The target is a UspA domain-containing protein from Actinomycetes: MSVAVAVTDSPEGRTALDSAAAEARALDTGLLLINLTLHDLTDDEIPRDLEVTLINRSGRGDRDPVAAVIDELHDHAEVGRLVLGVRSRSRVGKVLLGSVAQRLILRSPVPVLTVRVNRSGA

The starting design is a 68-residue minibinder: SNWRVLSVNGPGGPVELAVDENLNKAFNPEYQGKYFEMYEELAEREDELTPDERIFFDIIADALDAKD

Folding the sequences together gives this model.
């Protein structure tokens, strides 16, 4: 069973990538890297010691990032889990409907592992 | 990593969530929307949560606060 990660353009997205790579190494399996950012990932951002399948969605079309992830999960039956970064930050409202994390948890065909960027800085 | 399973009882049966010592969480697709339904039920009695219910509630609240 391989590991998928959805990388957003944010610190938690990069934390998710690092965590998914560590998981794939521990399981001795490949990584499905779904790039949801607006730019190509650099070679330094892509783990070179893993078998990486990179999915870039650089097309213009307003492709919904959640739908893109779900489609790739269906196309890669070897994937047994999806890693996603979430931010724990000061609340402004009580519920943020439609967040990427919530929408993926609602629709994913595999377990969704969320990793959090700790606020422990100083 | 040491994973443990939180189980919170609701009208449709238990809802399970796995957590490890690094605060990573695993959401099982068997439950999907039930995670958020349970969150809303717990919110209605937030002053009366068991320790496991409080942990569950806080985990879902974090996922709901994520904004892309």
């Amino acid at each position: 069973m391989s590991v998928a990660v959805a990388v957003t353009d944010s610190p938690e997205g990069r934390t998710a990538l690092d965590s998914a790579a560590a998981e794939a190494r521990a399981l001795d399996t490949g990584l499905l890297l779904i790039n949801l950012t607006l730019h190509d990932l650099t070679d330094d951002e892509i783990p070179r010691d893993l078998e990486v399948t990179l999915i870039n969605r650089s097309g213009r079309g307003d492709r919904d990032p959640v739908a893109a992830v779900i489609d790739e999960l269906h196309d890669h039956a070897e994937v047994g889990r999806l890693v996603l970064g979430v931010r724990s930050r000061s609340r402004v409202g009580k519920v943020l409907l439609g967040s990427v994390a919530q929408r993926l948890i609602l629709r994913s065909p595999v377990p969704v592992l969320t990793v959090r960027v700790n606020r422990s800085g100083a | 990593s040491n994973w443990r399973v939180l189980s919170v009882n609701g009208p449709g049966g238990p809802v399970e969530l796995a957590v490890d010592e690094n605060l990573n969480k695993a959401f099982n697709p068997e439950y999907q929307g039930k995670y958020f339904e349970m969150y809303e039920e717990l919110a209605e009695r937030e002053d009366e949560l068991t320790p496991d219910e409080r942990i569950f509630f806080d985990i879902i609240a974090d996922a709901l606060d994520a904004k892309d």

The site combines a target strand, V112 to V115, with a neighboring helix, V100 to R107, and the surrounding loops. The binder's third strand pairs with the target strand through backbone hydrogen bonds, while binder F27 and F36 rest against target I105 on the helix. From the binder's second helix, D62 forms a salt bridge with target R116.

All structures and outcomes here are computed, not measured: each verdict on binding is a prediction from a modeled interface. Every mutant is made from and compared with the current lead, initially the starting design.

## Mutant 1: A26->G + A66->M

A26->G + A66->M is expected to reduce affinity. In the lead, binder A26 on the third strand touches target L113, and A66 in the terminal loop touches target V86. The mutant cannot be placed reliably on the target. Glycine may loosen the strand, or methionine may crowd the loop, but the pair does not separate these effects.

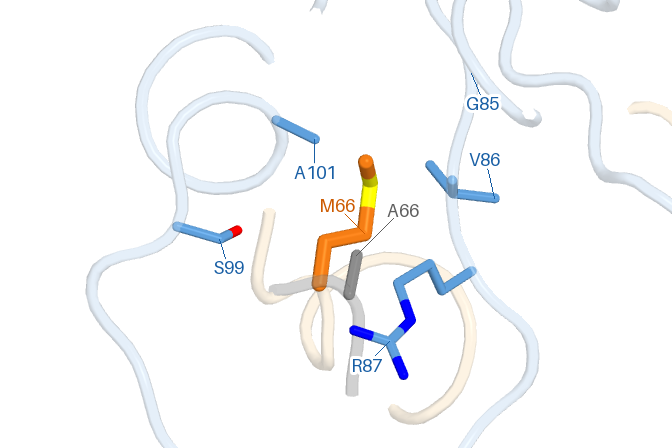
A66->M near target V86, R87 and S99, with the old side chain gray, the new one orange and target residues blue. Only one of the repeated predictions is pictured each time, with dashes for its possible hydrogen bonds; the text follows the consensus of the predictions, so the two can differ.

## Mutant 2: F27->E

With F27->E, predicted affinity is lower. Binder F27 lies against target I105 and T114 while its backbone pairs with V112. Glutamate yields no dependable bound model, plausibly because it exchanges a broad nonpolar ring for a charge that is costly to bury.

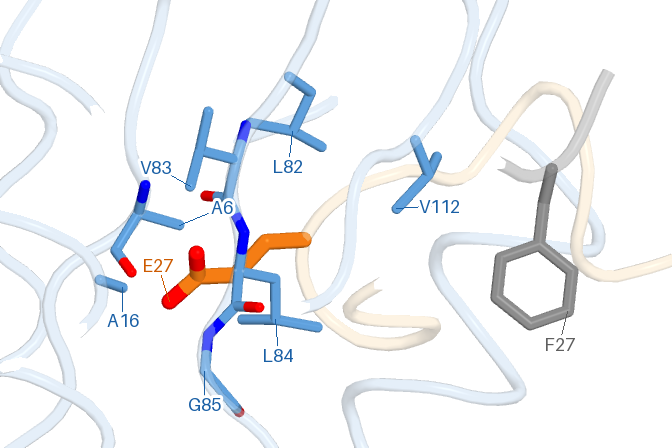
F27->E, overlaid on the earlier design's pose, with target L82, V83, L84 and V112.

## Mutant 3: F27->Y + A63->I

F27->Y + A63->I ranks worse. Binder A63, in the second helix, only grazes target S99, A101 and I105, and the mutant's placement is uncertain. Tyrosine's hydroxyl may fit poorly where F27 sits, or isoleucine may be too bulky at 63; neither can be blamed alone.

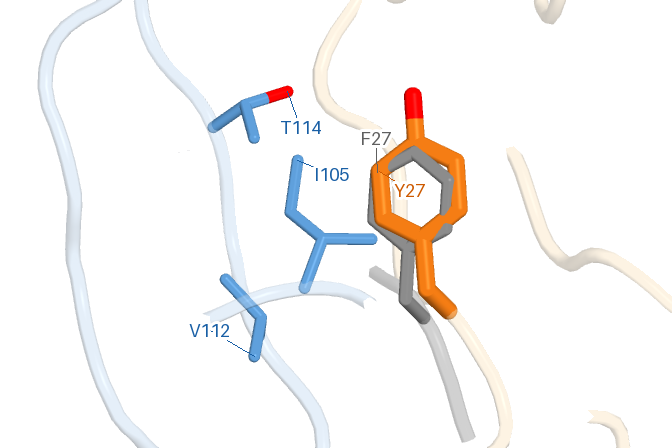
F27->Y beside target I105, V112 and T114.

## Mutant 4: D68->F

The D68->F mutant is expected to be a weaker binder. D68, the binder's last residue, leans on target V100. An aromatic ring might seem a natural partner for valine, yet no convincing complex emerges, and the contacts leave the loss unexplained.

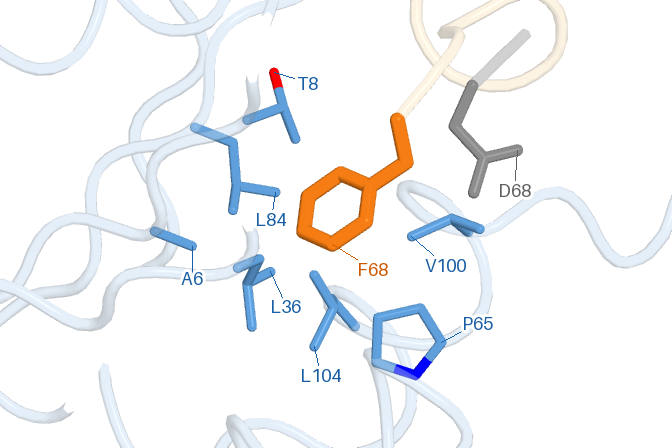
D68->F with target L84, V100 and L104 among the residues shown.

## Mutant 5: K67->I + D68->K

Predicted affinity is lower for K67->I + D68->K. Binder K67 has no persistent target partner, whereas D68 meets target V100. The pair removes an acidic side chain and shifts a positive one to the tip of the tail. That may matter, but the bound arrangement is too uncertain to tell.

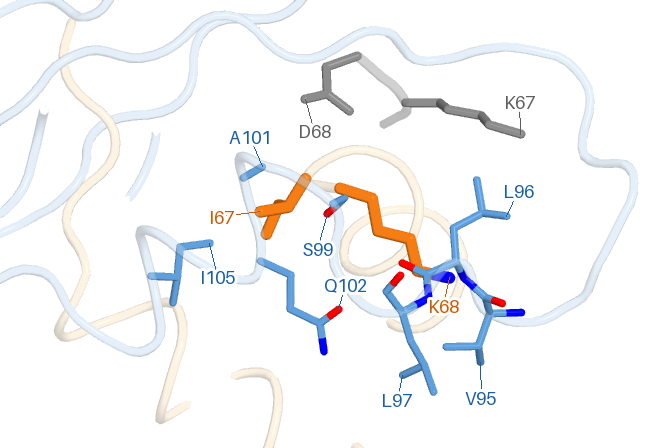
K67->I + D68->K, overlaid on the earlier design's pose, with target V95, S99 and Q102.

## Mutant 6: F27->I + P29->I

F27->I + P29->I ranks worse, so the starting design remains the lead. Binder P29, in the loop after the third strand, nestles against target P109, V110 and P111. The mutant has no trustworthy pose. Both new side chains are nonpolar, suggesting that ring shape or loop stiffness matters beyond hydrophobicity.

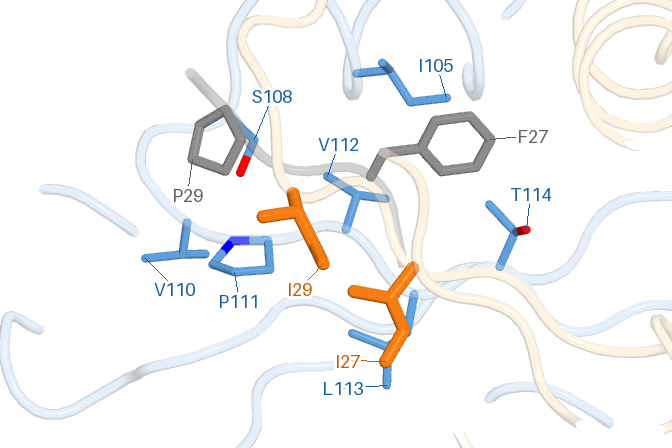
F27->I + P29->I, overlaid on the earlier design's pose, with target I105, V110, P111 and T114.

## Mutant 7: A63->V

A63->V is expected to enhance affinity greatly and becomes the current lead. Where alanine only skimmed the surface, binder V63 packs against A101, Q102 and I105 of the target helix, and its backbone hydrogen-bonds to target S99. The likely benefit is that a modestly larger side chain fills space left open between the two helices.

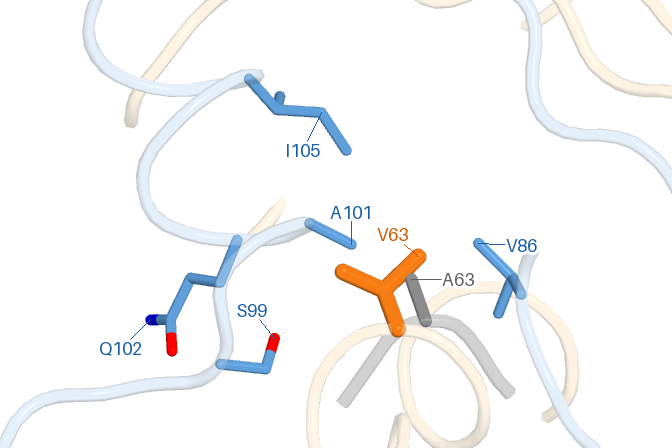
A63->V facing target S99, A101, Q102 and I105.

## Mutant 8: K25->A + A26->L

K25->A + A26->L ranks far better, and both substitutions are carried forward. On the binder's third strand, A25 keeps the backbone pairing with target T114 and adds a hydrogen bond to it. L26 reaches target R81 and P111 as well as L113, which alanine already touched.

Elsewhere, binder W3 gains contact with target L113, and binder N24 bonds to the backbone of target R116. Binder Q32 loses its bond to target S108, and binder Y35 leaves target I105. Broader nonpolar coverage and less positive charge near target arginines could both help, though their shares are unknown.

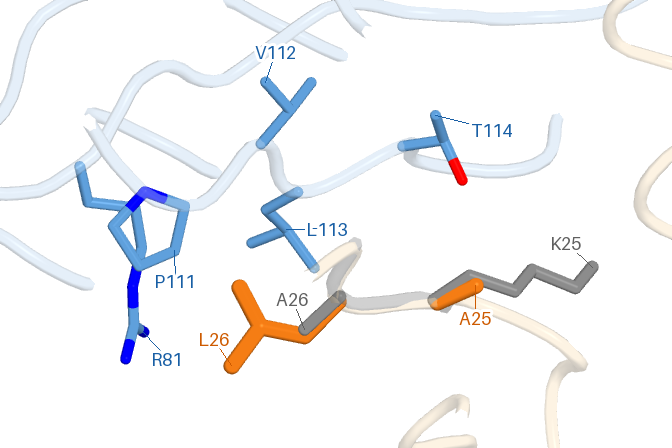
K25->A + A26->L alongside target R81, P111, L113 and T114.

## Mutant 9: A25->L + D62->N

A25->L + D62->N is expected to be a much weaker binder. Binder N62 touches target S88 but lacks aspartate's salt bridge to R116. Binder L25 retains the backbone pairing with target T114 without the additional hydrogen bond, and binder D68 loses its hold on target V100. Losing the charge pair is a plausible cause, although leucine may contribute.

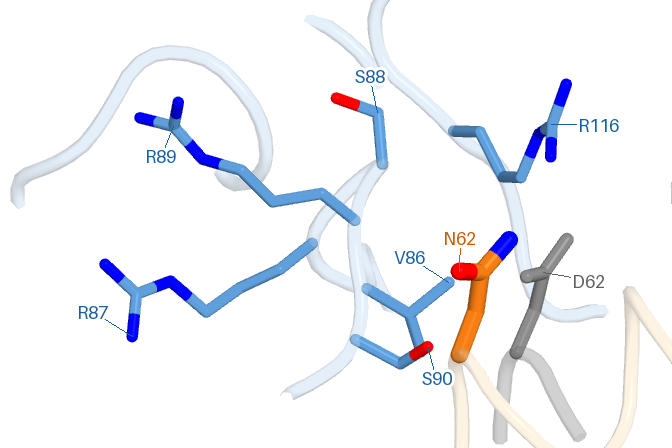
D62->N near target S88 and R116.

## Mutant 10: F27->P

Predicted affinity is far lower with F27->P, and no reliable complex is modeled. Proline lacks the backbone NH used in strand pairing, so it probably disrupts the binder's pairing with target V112. It also removes the aromatic ring that covered target I105 and T114.

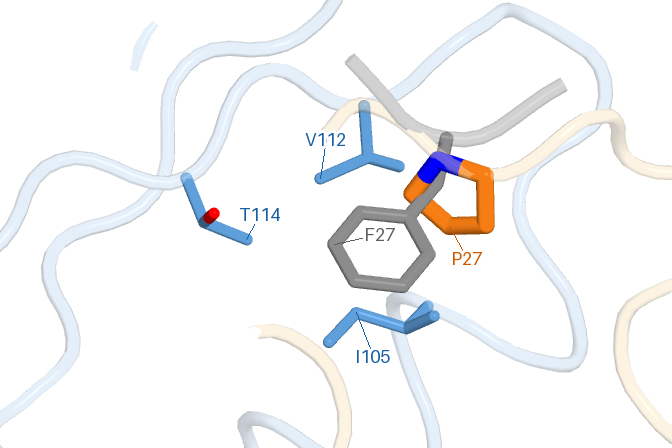
F27->P opposite target I105, V112 and T114.

## Mutant 11: V63->N

V63->N ranks about the same, and the lead keeps valine. Binder N63 preserves the backbone bond to target S99 and the packing against A101 and I105, though not Q102. Since a polar residue of similar size serves about equally, filling this space seems more important than being strictly hydrophobic.

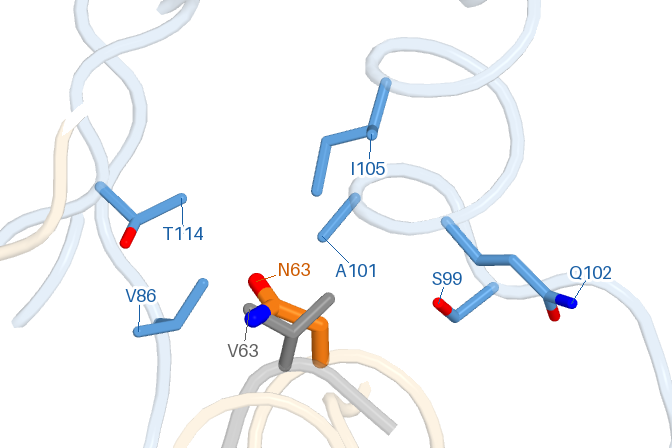
V63->N beside target S99, A101, Q102 and I105.

## Mutant 12: L64->M

With L64->M, predicted affinity is higher, making this the current lead. Leucine, in the binder's second helix, sat against target Q102; the more flexible methionine only brushes V95, S99 and Q102. Nearby, binder D62 gains a hydrogen bond to target S88. The helix may settle more comfortably, but methionine's own contacts do not explain the gain.

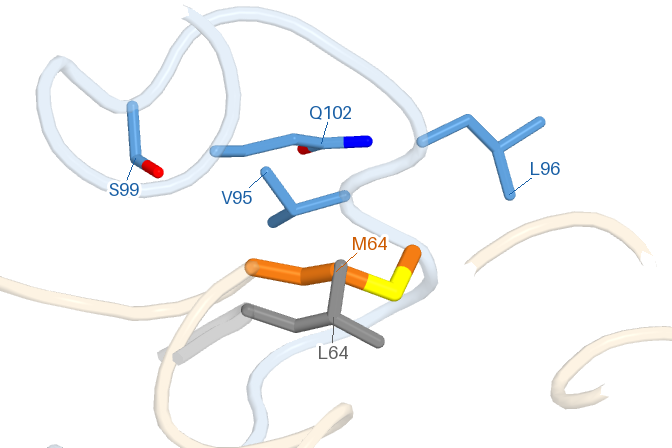
L64->M near target V95, S99 and Q102.

## Mutant 13: E46->K

E46->K leaves predicted affinity essentially unchanged and is not kept. Neither side chain at this binder loop position engages the target consistently, which probably explains why even a charge reversal is tolerated.

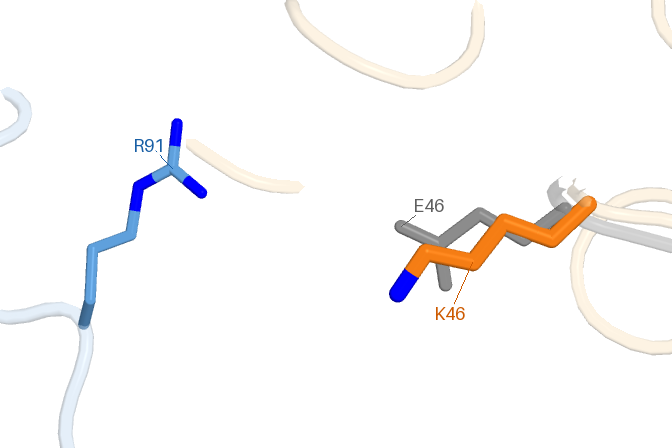
E46->K shown with target R91.

## Mutant 14: E46->R

E46->R ranks level with the lead, which stays in place. Arginine also finds no lasting target partner. Binder D62 loses its hydrogen bond to target S88, and binder D68 loses its packing on target S99 and bond to V100, suggesting that these contacts contribute little.

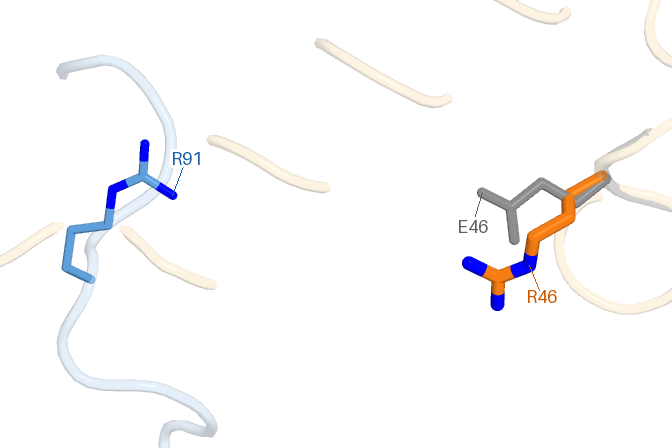
E46->R shown with target R91.

## Mutant 15: W3->G

W3->G is expected to reduce affinity, so tryptophan stays. From the binder's first strand, W3 joins L26 in covering target L113, whereas glycine has no side chain to offer. Binder D68 also slips off target S99. Lost nonpolar packing is a likely cause, and glycine may additionally destabilize the binder's sheet.

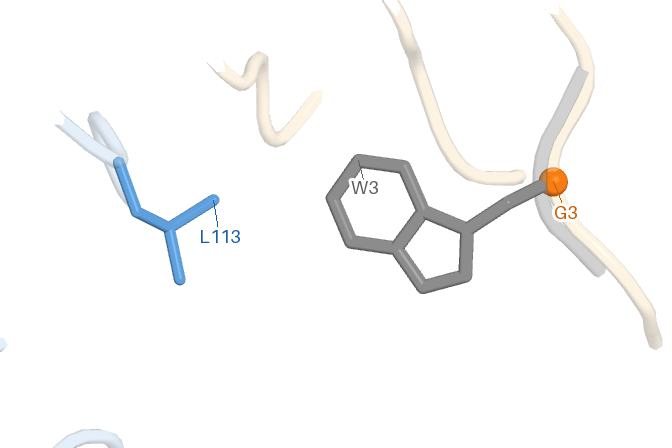
W3->G next to target L113.

## Mutant 16: P29->N

Predicted affinity is similar with P29->N, and proline is retained. Binder N29 still meets target P109 and V110, trading contact with P111 for a hydrogen bond to the P109 backbone. Binder L26 also leaves target P111, binder D62 loses its bond to target S88, and binder L23 gains contact with target R116. These gains and losses may roughly cancel.

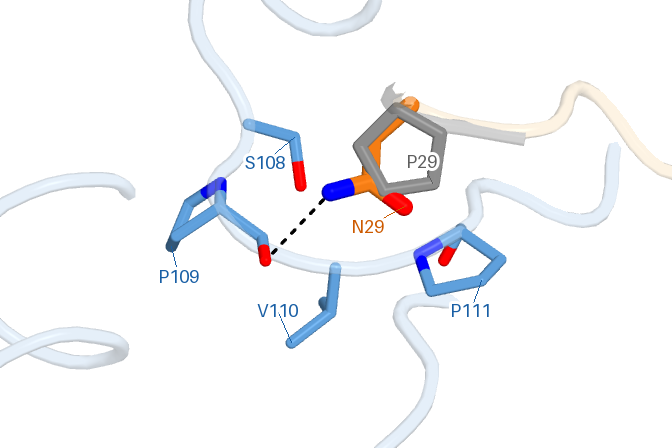
P29->N against target P109, V110 and P111.

## Mutant 17: D62->E

D62->E is expected to bind about as well as the lead and is not adopted. The longer binder side chain keeps the salt bridge to target R116, packs against R87, S88 and R116, and bonds to the S88 backbone. Either acid appears to supply the useful charge, with no evident reward for extra reach.

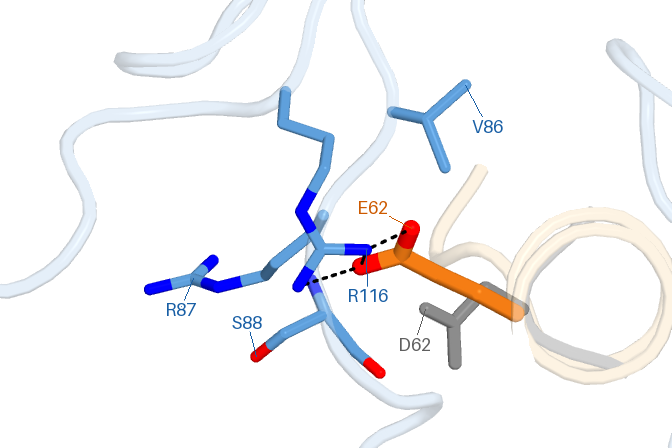
D62->E among target R87, S88 and R116.

## Mutant 18: L23->G

L23->G ranks about the same, leaving the lead unchanged. At this position in the binder's third strand, both leucine and glycine make only glancing contact with target R116, so there is apparently little to lose. The bond from binder D62 to target S88 again disappears without evident cost.

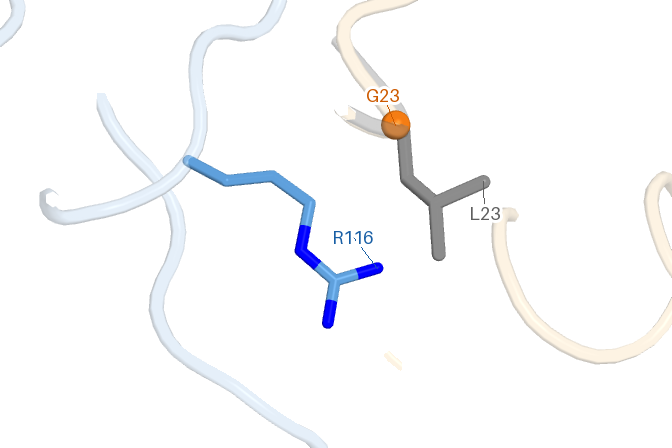
L23->G near target R116.

## The final design and what the target favors

The best design is mutant 12, which carries K25->A + A26->L + A63->V + L64->M. It ranks far better than the start and has a confidently predicted interface.

Its sequence is: SNWRVLSVNGPGGPVELAVDENLNALFNPEYQGKYFEMYEELAEREDELTPDERIFFDIIADVMDAKD

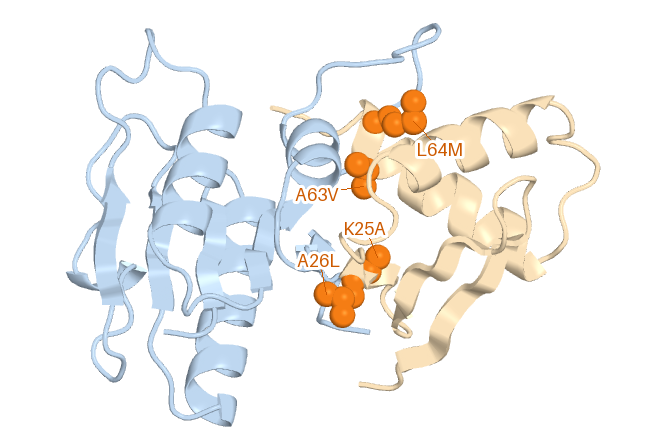
The final complex, with the target pale blue, the binder pale orange and side chains that differ from the start as orange spheres.

The predictions favor a binder strand that pairs with target V112 and T114, backed by large nonpolar side chains. Binder F27 covers target I105 and T114, while binder W3 and L26 cover target L113. Alanine at binder position 25 and leucine at 26 are supported as a pair.

On the binder's second helix, the predictions favor a medium-sized residue at 63, valine or asparagine, against target A101 and I105. They also favor methionine at 64, for unclear reasons, and probably an acid at 62 facing target R116. Binder positions 23, 29 and 46 tolerate the single substitutions tried.

The changes to avoid, by these predictions, are glutamate or proline at binder position 27, glycine at 3 and phenylalanine at 68. Other replacements of F27, glycine at 26, lysine at 68 and removal of the charge at 62 also look unfavorable, though each appears only alongside another substitution.